The target is a bacterial type II toxin-antitoxin mRNA interferase toxin of the RelE/StbE family.

Target sequence: MPETWHAIVLRDPEKLLAKLPKDLRQRLGKAIDRLETDPHPPGSERLTGYDLYRLRVGDWRIIYRLEDDRLIVLVVEIGSRGGVYKSLAR

Starting nanobody, numbered sequentially along the chain: QLQLVESGGGLVQAGGSMRLSCAASGSIEFWPMGWHRQAPGKQRELVAAIEGDDTDYDDSVKGRFTISRDNTKNTVYLQMNSLKVEDTAVYYCARLTFANFSATYWGQGTQVTVSS

All structures and outcomes here are computed predictions, not measurements.

## Variant 1: E29D and F30Y

For E29D with F30Y, predicted binding to the target is much lower. In the starting binder's CDR1, E29 touches target A18 but sits near the like-charged E14, while F30 nestles among target E14, L17, R25, G29 and I32. The mutations keep the negative charge and add a hydroxyl to the ring, which may suit that largely nonpolar patch poorly. The variant cannot be placed reliably on the target, and neither mutation can be blamed alone.

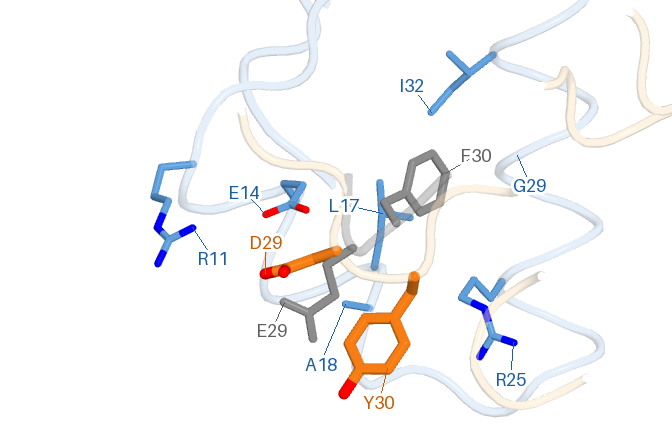
E29D and F30Y overlaid on the earlier pose, with old side chains gray, new ones orange and target residues, including E14, L17, A18 and I32, blue. The close-ups each come from a single predicted structure, whose polar contacts are dashed; some don't hold up in repeat predictions, and the text doesn't count them.

## Variant 2: F30A and E51R

The modelled complex bearing F30A and E51R is likely far looser than with the working design, still the starting sequence. Alanine removes the binder's F30 ring. In CDR2, E51 originally forms a salt bridge with target R25 and a hydrogen bond with Q26, so arginine would set one positive charge against another. Either change could explain why no convincing complex emerges.

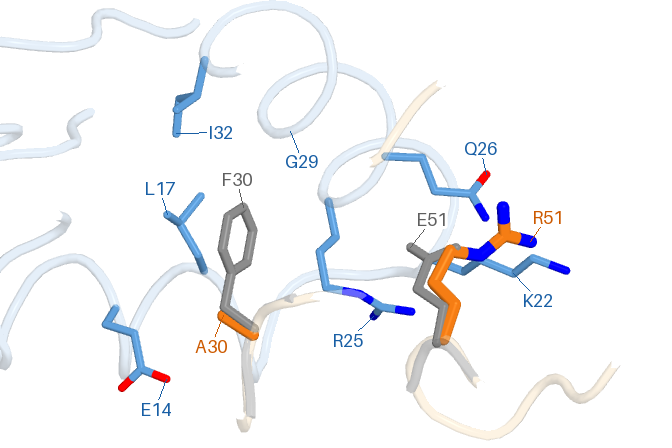
F30A and E51R on the earlier pose, with target L17, R25, Q26 and I32.

## Variant 3: D54Y and F98T

Relative to the working design, D54Y with F98T makes the predicted interaction much weaker. Binder D54, in CDR2, has a salt bridge to target K22 that tyrosine cannot keep. F98, in CDR3, lies along the target helix at Q26, G29, K30 and D33, a stretch threonine is probably too small to cover. The new binding geometry is uncertain, and the two effects cannot be separated.

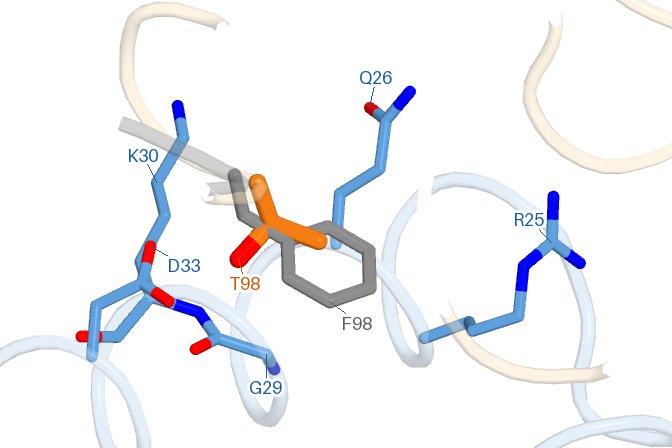
F98T on the earlier pose, beside target Q26, G29, K30 and D33.

## Variant 4: T97S

T97S seems to hurt predicted binding. Binder T97, in CDR3, rests against target D33, whereas serine, lacking the methyl group, only grazes it. The salt bridge from binder E51 to target R25 also disappears, so this small piece of packing may help seat the binder.

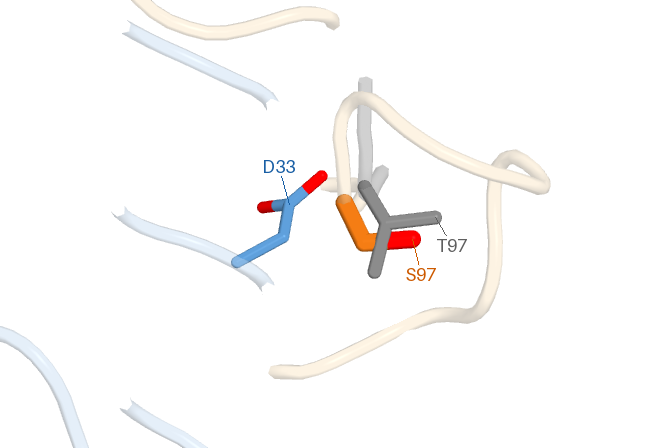
T97S next to target D33.

## Variant 5: T97S and A99S

Introduced together, T97S and A99S are about neutral for predicted binding. Binder S97 again hardly reaches target D33, but S99 keeps alanine's backbone hydrogen bond to D33 and adds one from its hydroxyl. Since T97S alone is a setback, A99S appears to compensate, plausibly through that bond. Neither mutation is kept.

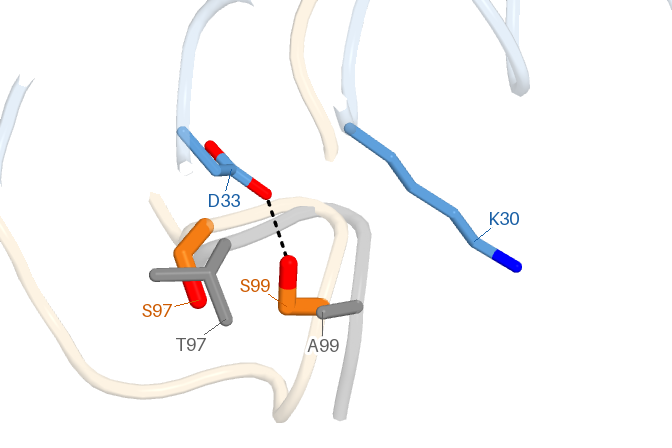
T97S and A99S with target K30 and D33.

## Variant 6: S27Q and T104K

The computed binding outlook for S27Q with T104K is positive. In CDR3, T104 only brushes target E36, while lysine packs against it, forms a salt bridge with it, and hydrogen bonds to target T4 and the W5 backbone. In CDR1, position 27 trades serine's hydrogen bond to target E14 for glutamine's to the V9 backbone.

Nearby, binder W31 gains target I32, binder E29 leaves target A18, and binder F30 leaves target R25 and G29. Both longer side chains seem to reach new polar partners, though this variant cannot divide the credit. Both enter the working design.

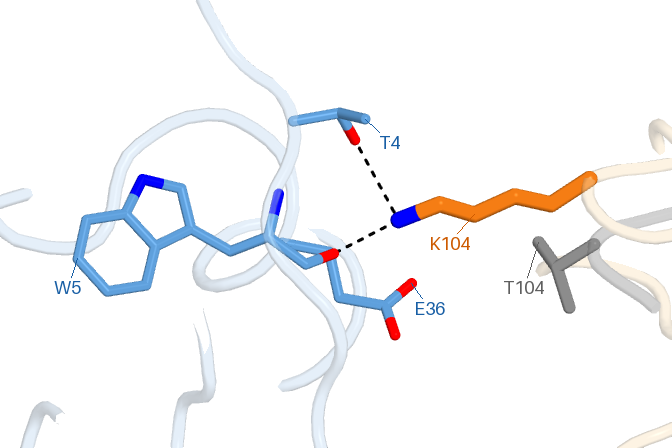
T104K with target T4, W5 and E36.

## Variant 7: A99Q

For A99Q, predicted binding holds about steady. Binder residue 99 hydrogen bonds to target D33 through its backbone, which glutamine does just as alanine does. The longer side chain finds no further partner, and the working design keeps alanine.

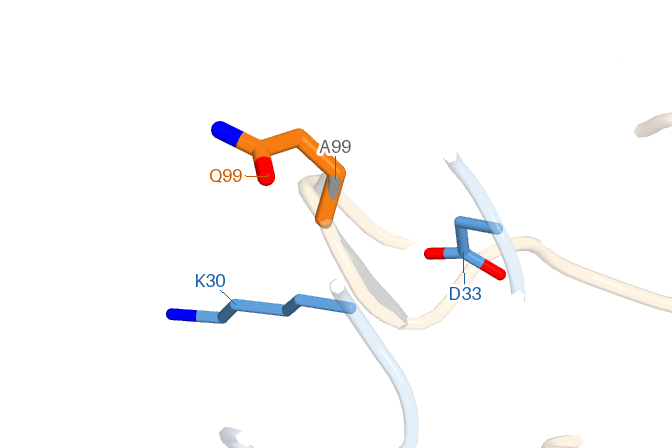
A99Q near target K30 and D33.

## Variant 8: W31L

With W31L, the complex is expected to be far looser than with the working design. W31, in CDR1, spans target A7 on a strand and I32 on a helix. The leucine variant has no dependable placement. Leucine is also hydrophobic, so the size and flat shape of tryptophan probably matter.

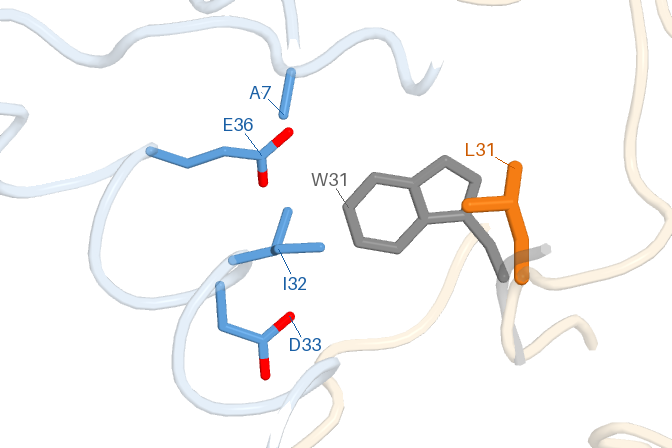
W31L on the earlier pose, with target A7, I32, D33 and E36.

## Variant 9: Q27I

Compared with the working design, Q27I weakens the modelled interaction. Isoleucine lies against target R11 and E14, but its side chain cannot replace glutamine's hydrogen bond to the target V9 backbone. Binder E29 regains target A18 and binder F30 shifts from target V9 back to R25 and G29, while binder W31 loses target A7 and I32. Glutamine may therefore help position the whole of CDR1.

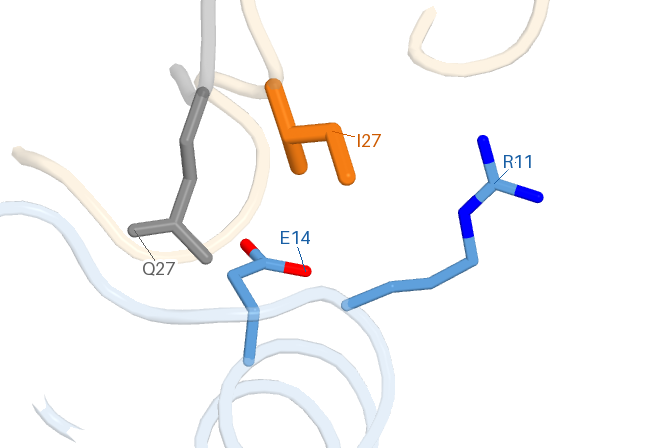
Q27I near target R11 and E14, with the old binder overlaid on the new pose.

## Variant 10: F101Y

F101Y appears to help binding in the prediction. Neither ring keeps a consistent contact with the target from this CDR3 position, and the only gain is that binder E51 now packs against target Q26. The contacts do not really explain the result. Y101 joins the working design.

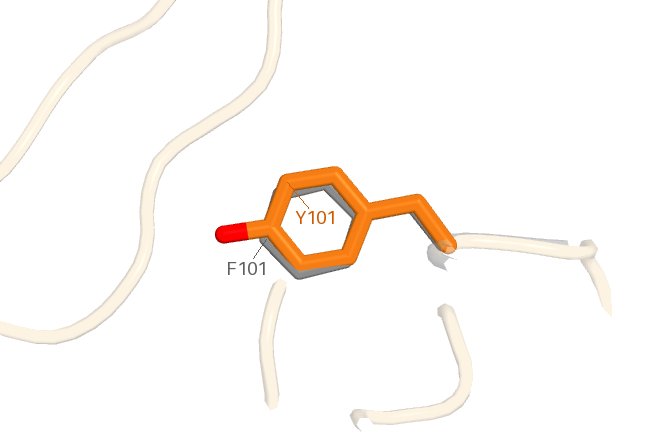
F101Y, with no target residue close enough to be drawn.

## Variant 11: Q27I with Y101 present

Introduced into the updated binder, Q27I is a large setback for predicted binding. The hydrogen bond to the target V9 backbone again gives way to contact with target R11 and E14, and binder E29 and F30 shift as before. This time binder W31 loses target E36, and binder K104 loses its hydrogen bond to target T4. In both backgrounds, nonpolar packing seems a poor substitute for the backbone bond.

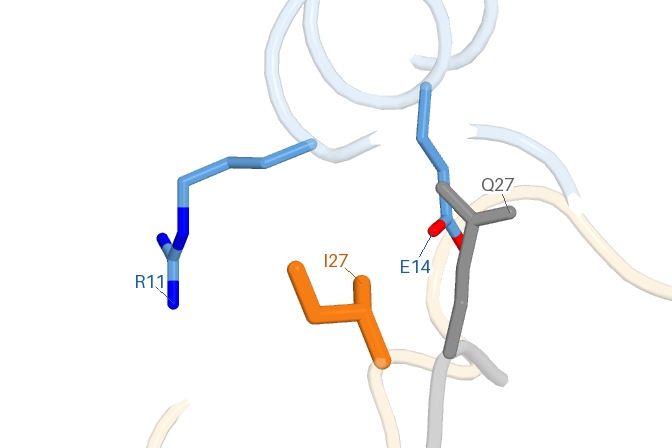
Q27I beside target R11 and E14, with the old binder laid onto the new pose.

## Variant 12: W31F and K104L

The predicted outlook for W31F with K104L is strongly negative. Binder W31 covers target A7, I32 and E36, and phenylalanine offers a smaller ring. Leucine can make neither binder K104's salt bridge to target E36 nor its hydrogen bonds to target T4 and W5. Either loss could be responsible, and there is no trustworthy complex from which to read new contacts.

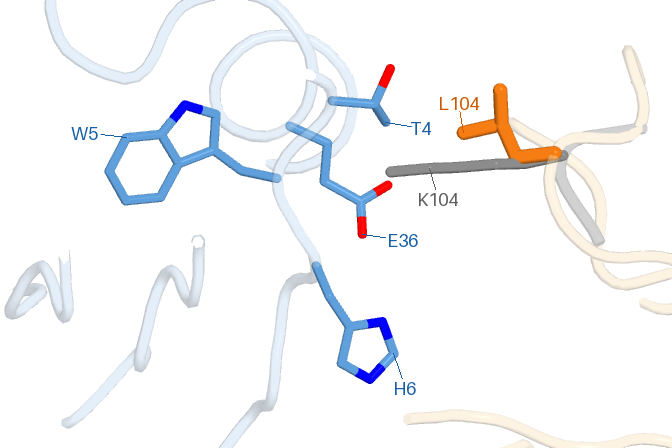
K104L with target T4, W5, H6 and E36.

## Variant 13: F30P and F98R

For F30P with F98R, computed binding is much lower. Proline takes away the binder ring that sits on target V9, E14, L17 and I32, and it constrains the CDR1 backbone. Arginine replaces the ring lying over target G29, K30 and D33. It might pair with D33, but it also brings positive charge near K30. No clear binding mode is found, so each mutation's share is unknown.

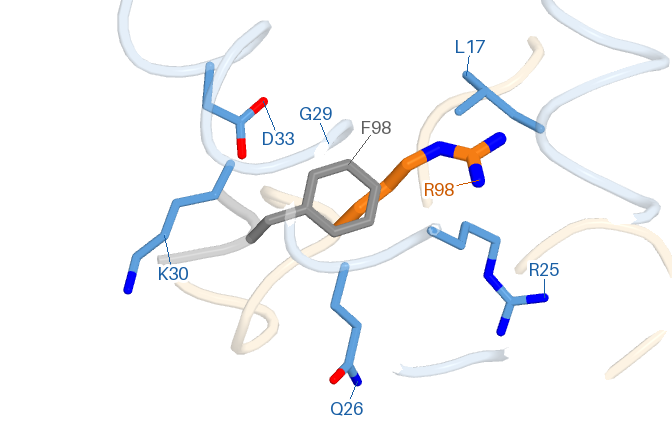
F98R with target residues including R25, Q26, G29, K30 and D33.

## Variant 14: F30L

The predicted complex carrying F30L is likely far looser than with the working design. Leucine keeps contact with target V9 and L17 but gives up E14 and I32, and neighbouring binder W31 comes away from target A7, I32 and E36. With position 30 changed alone, the inference is firmer: the phenyl ring seems to fill this patch and support the tryptophan beside it.

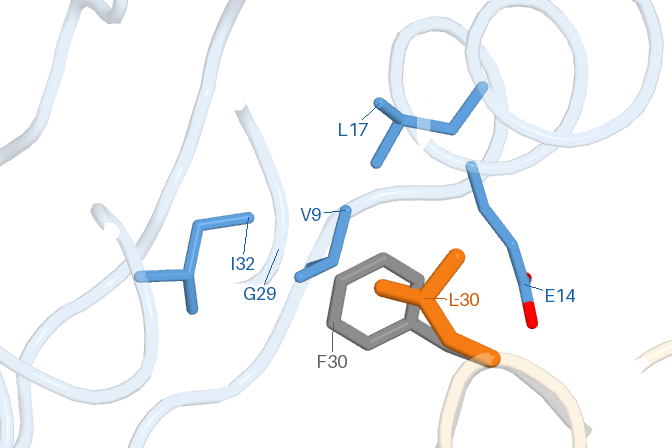
F30L among target V9, E14, L17, G29 and I32.

## Variant 15: Q27S

Against the working design, the reversion Q27S makes the predicted interaction much weaker. Serine hydrogen bonds to target E14 instead of the V9 backbone. Binder W31 loses its packing with target E36, as does binder K104 with target T4. Binder F30 and F98 pick up target G29 and Q26, respectively, without making up the difference. Glutamine thus matters in its own right, probably because it is both polar and long enough to reach the strand.

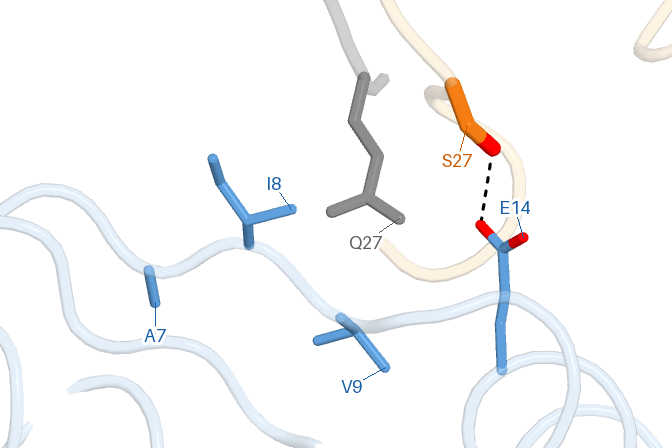
Q27S with target A7, I8, V9 and E14.

## Variant 16: K104S

K104S seems to hurt predicted binding badly. Lysine engages target T4, W5 and E36, whereas serine makes no lasting contact. Binder F30 also loses target V9 and binder W31 loses target E36, though some packing appears elsewhere, such as binder Q27 against target E14. Taken with the threonine and leucine variants, this suggests that position 104 needs reach and a positive tip.

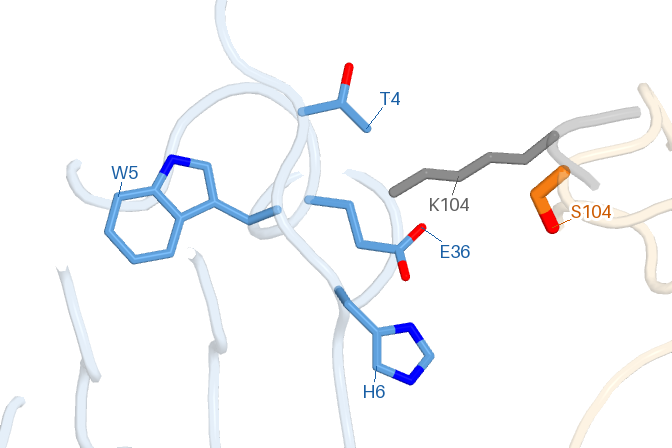
K104S with target T4, W5, H6 and E36.

## Variant 17: E29G

Introduced into this binder, E29G is an improvement for predicted binding. Binder E29 holds a negative charge close to target E14, while glycine scarcely touches that residue. Relief of repulsion is the likely reason, something the earlier E29D would not offer, although glycine's backbone freedom may contribute. Binder K104 loses its packing against target T4 but keeps the hydrogen bond. The mutation is carried forward.

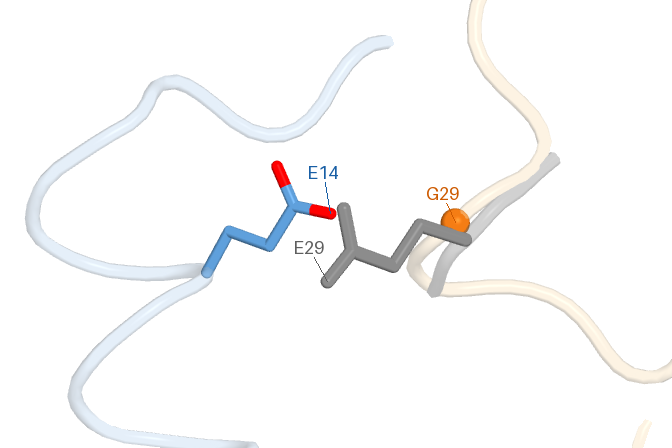
E29G beside target E14.

## What the target wants from a binder

The best design overall carries S27Q, E29G, F101Y and T104K. It is predicted to bind far better than the start, with a confidently modelled interface.

Final sequence: QLQLVESGGGLVQAGGSMRLSCAASGQIGFWPMGWHRQAPGKQRELVAAIEGDDTDYDDSVKGRFTISRDNTKNTVYLQMNSLKVEDTAVYYCARLTFANYSAKYWGQGTQVTVSS

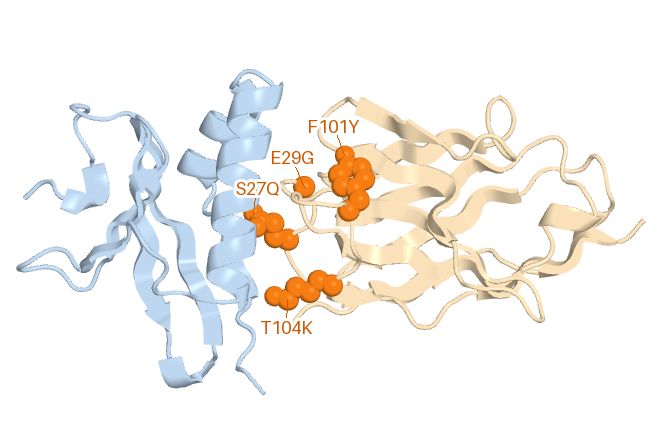
The final complex, with the target pale blue, the binder pale orange and the side chains that differ from the start as orange spheres.

The predictions favor an aromatic core in CDR1, with F30 against target V9, E14, L17 and I32, and W31 across target A7, I32 and E36. They also favor long polar side chains around it: glutamine at binder 27 to reach the target V9 backbone, and lysine at binder 104 for target T4, W5 and E36. Glycine is preferred over glutamate at binder 29, and tyrosine over phenylalanine at 101, the latter for unclear reasons.

Binder T97, F98 and A99 gather around target D33, with position 99 the tolerant one. Binder E51 meets target Q26 and binder D54 pairs with target K22, but these two and F98 are changed only in double mutants, so their individual weight is uncertain. Binder R95 pairs with target E36, and binder Q1 and Y105 touch target H6, all untested by mutation.

The predictions argue against shrinking the CDR1 aromatics, even to leucine, trimming T97 to serine on its own, putting short or nonpolar side chains at 27 or 104, and leaving an acid beside target E14.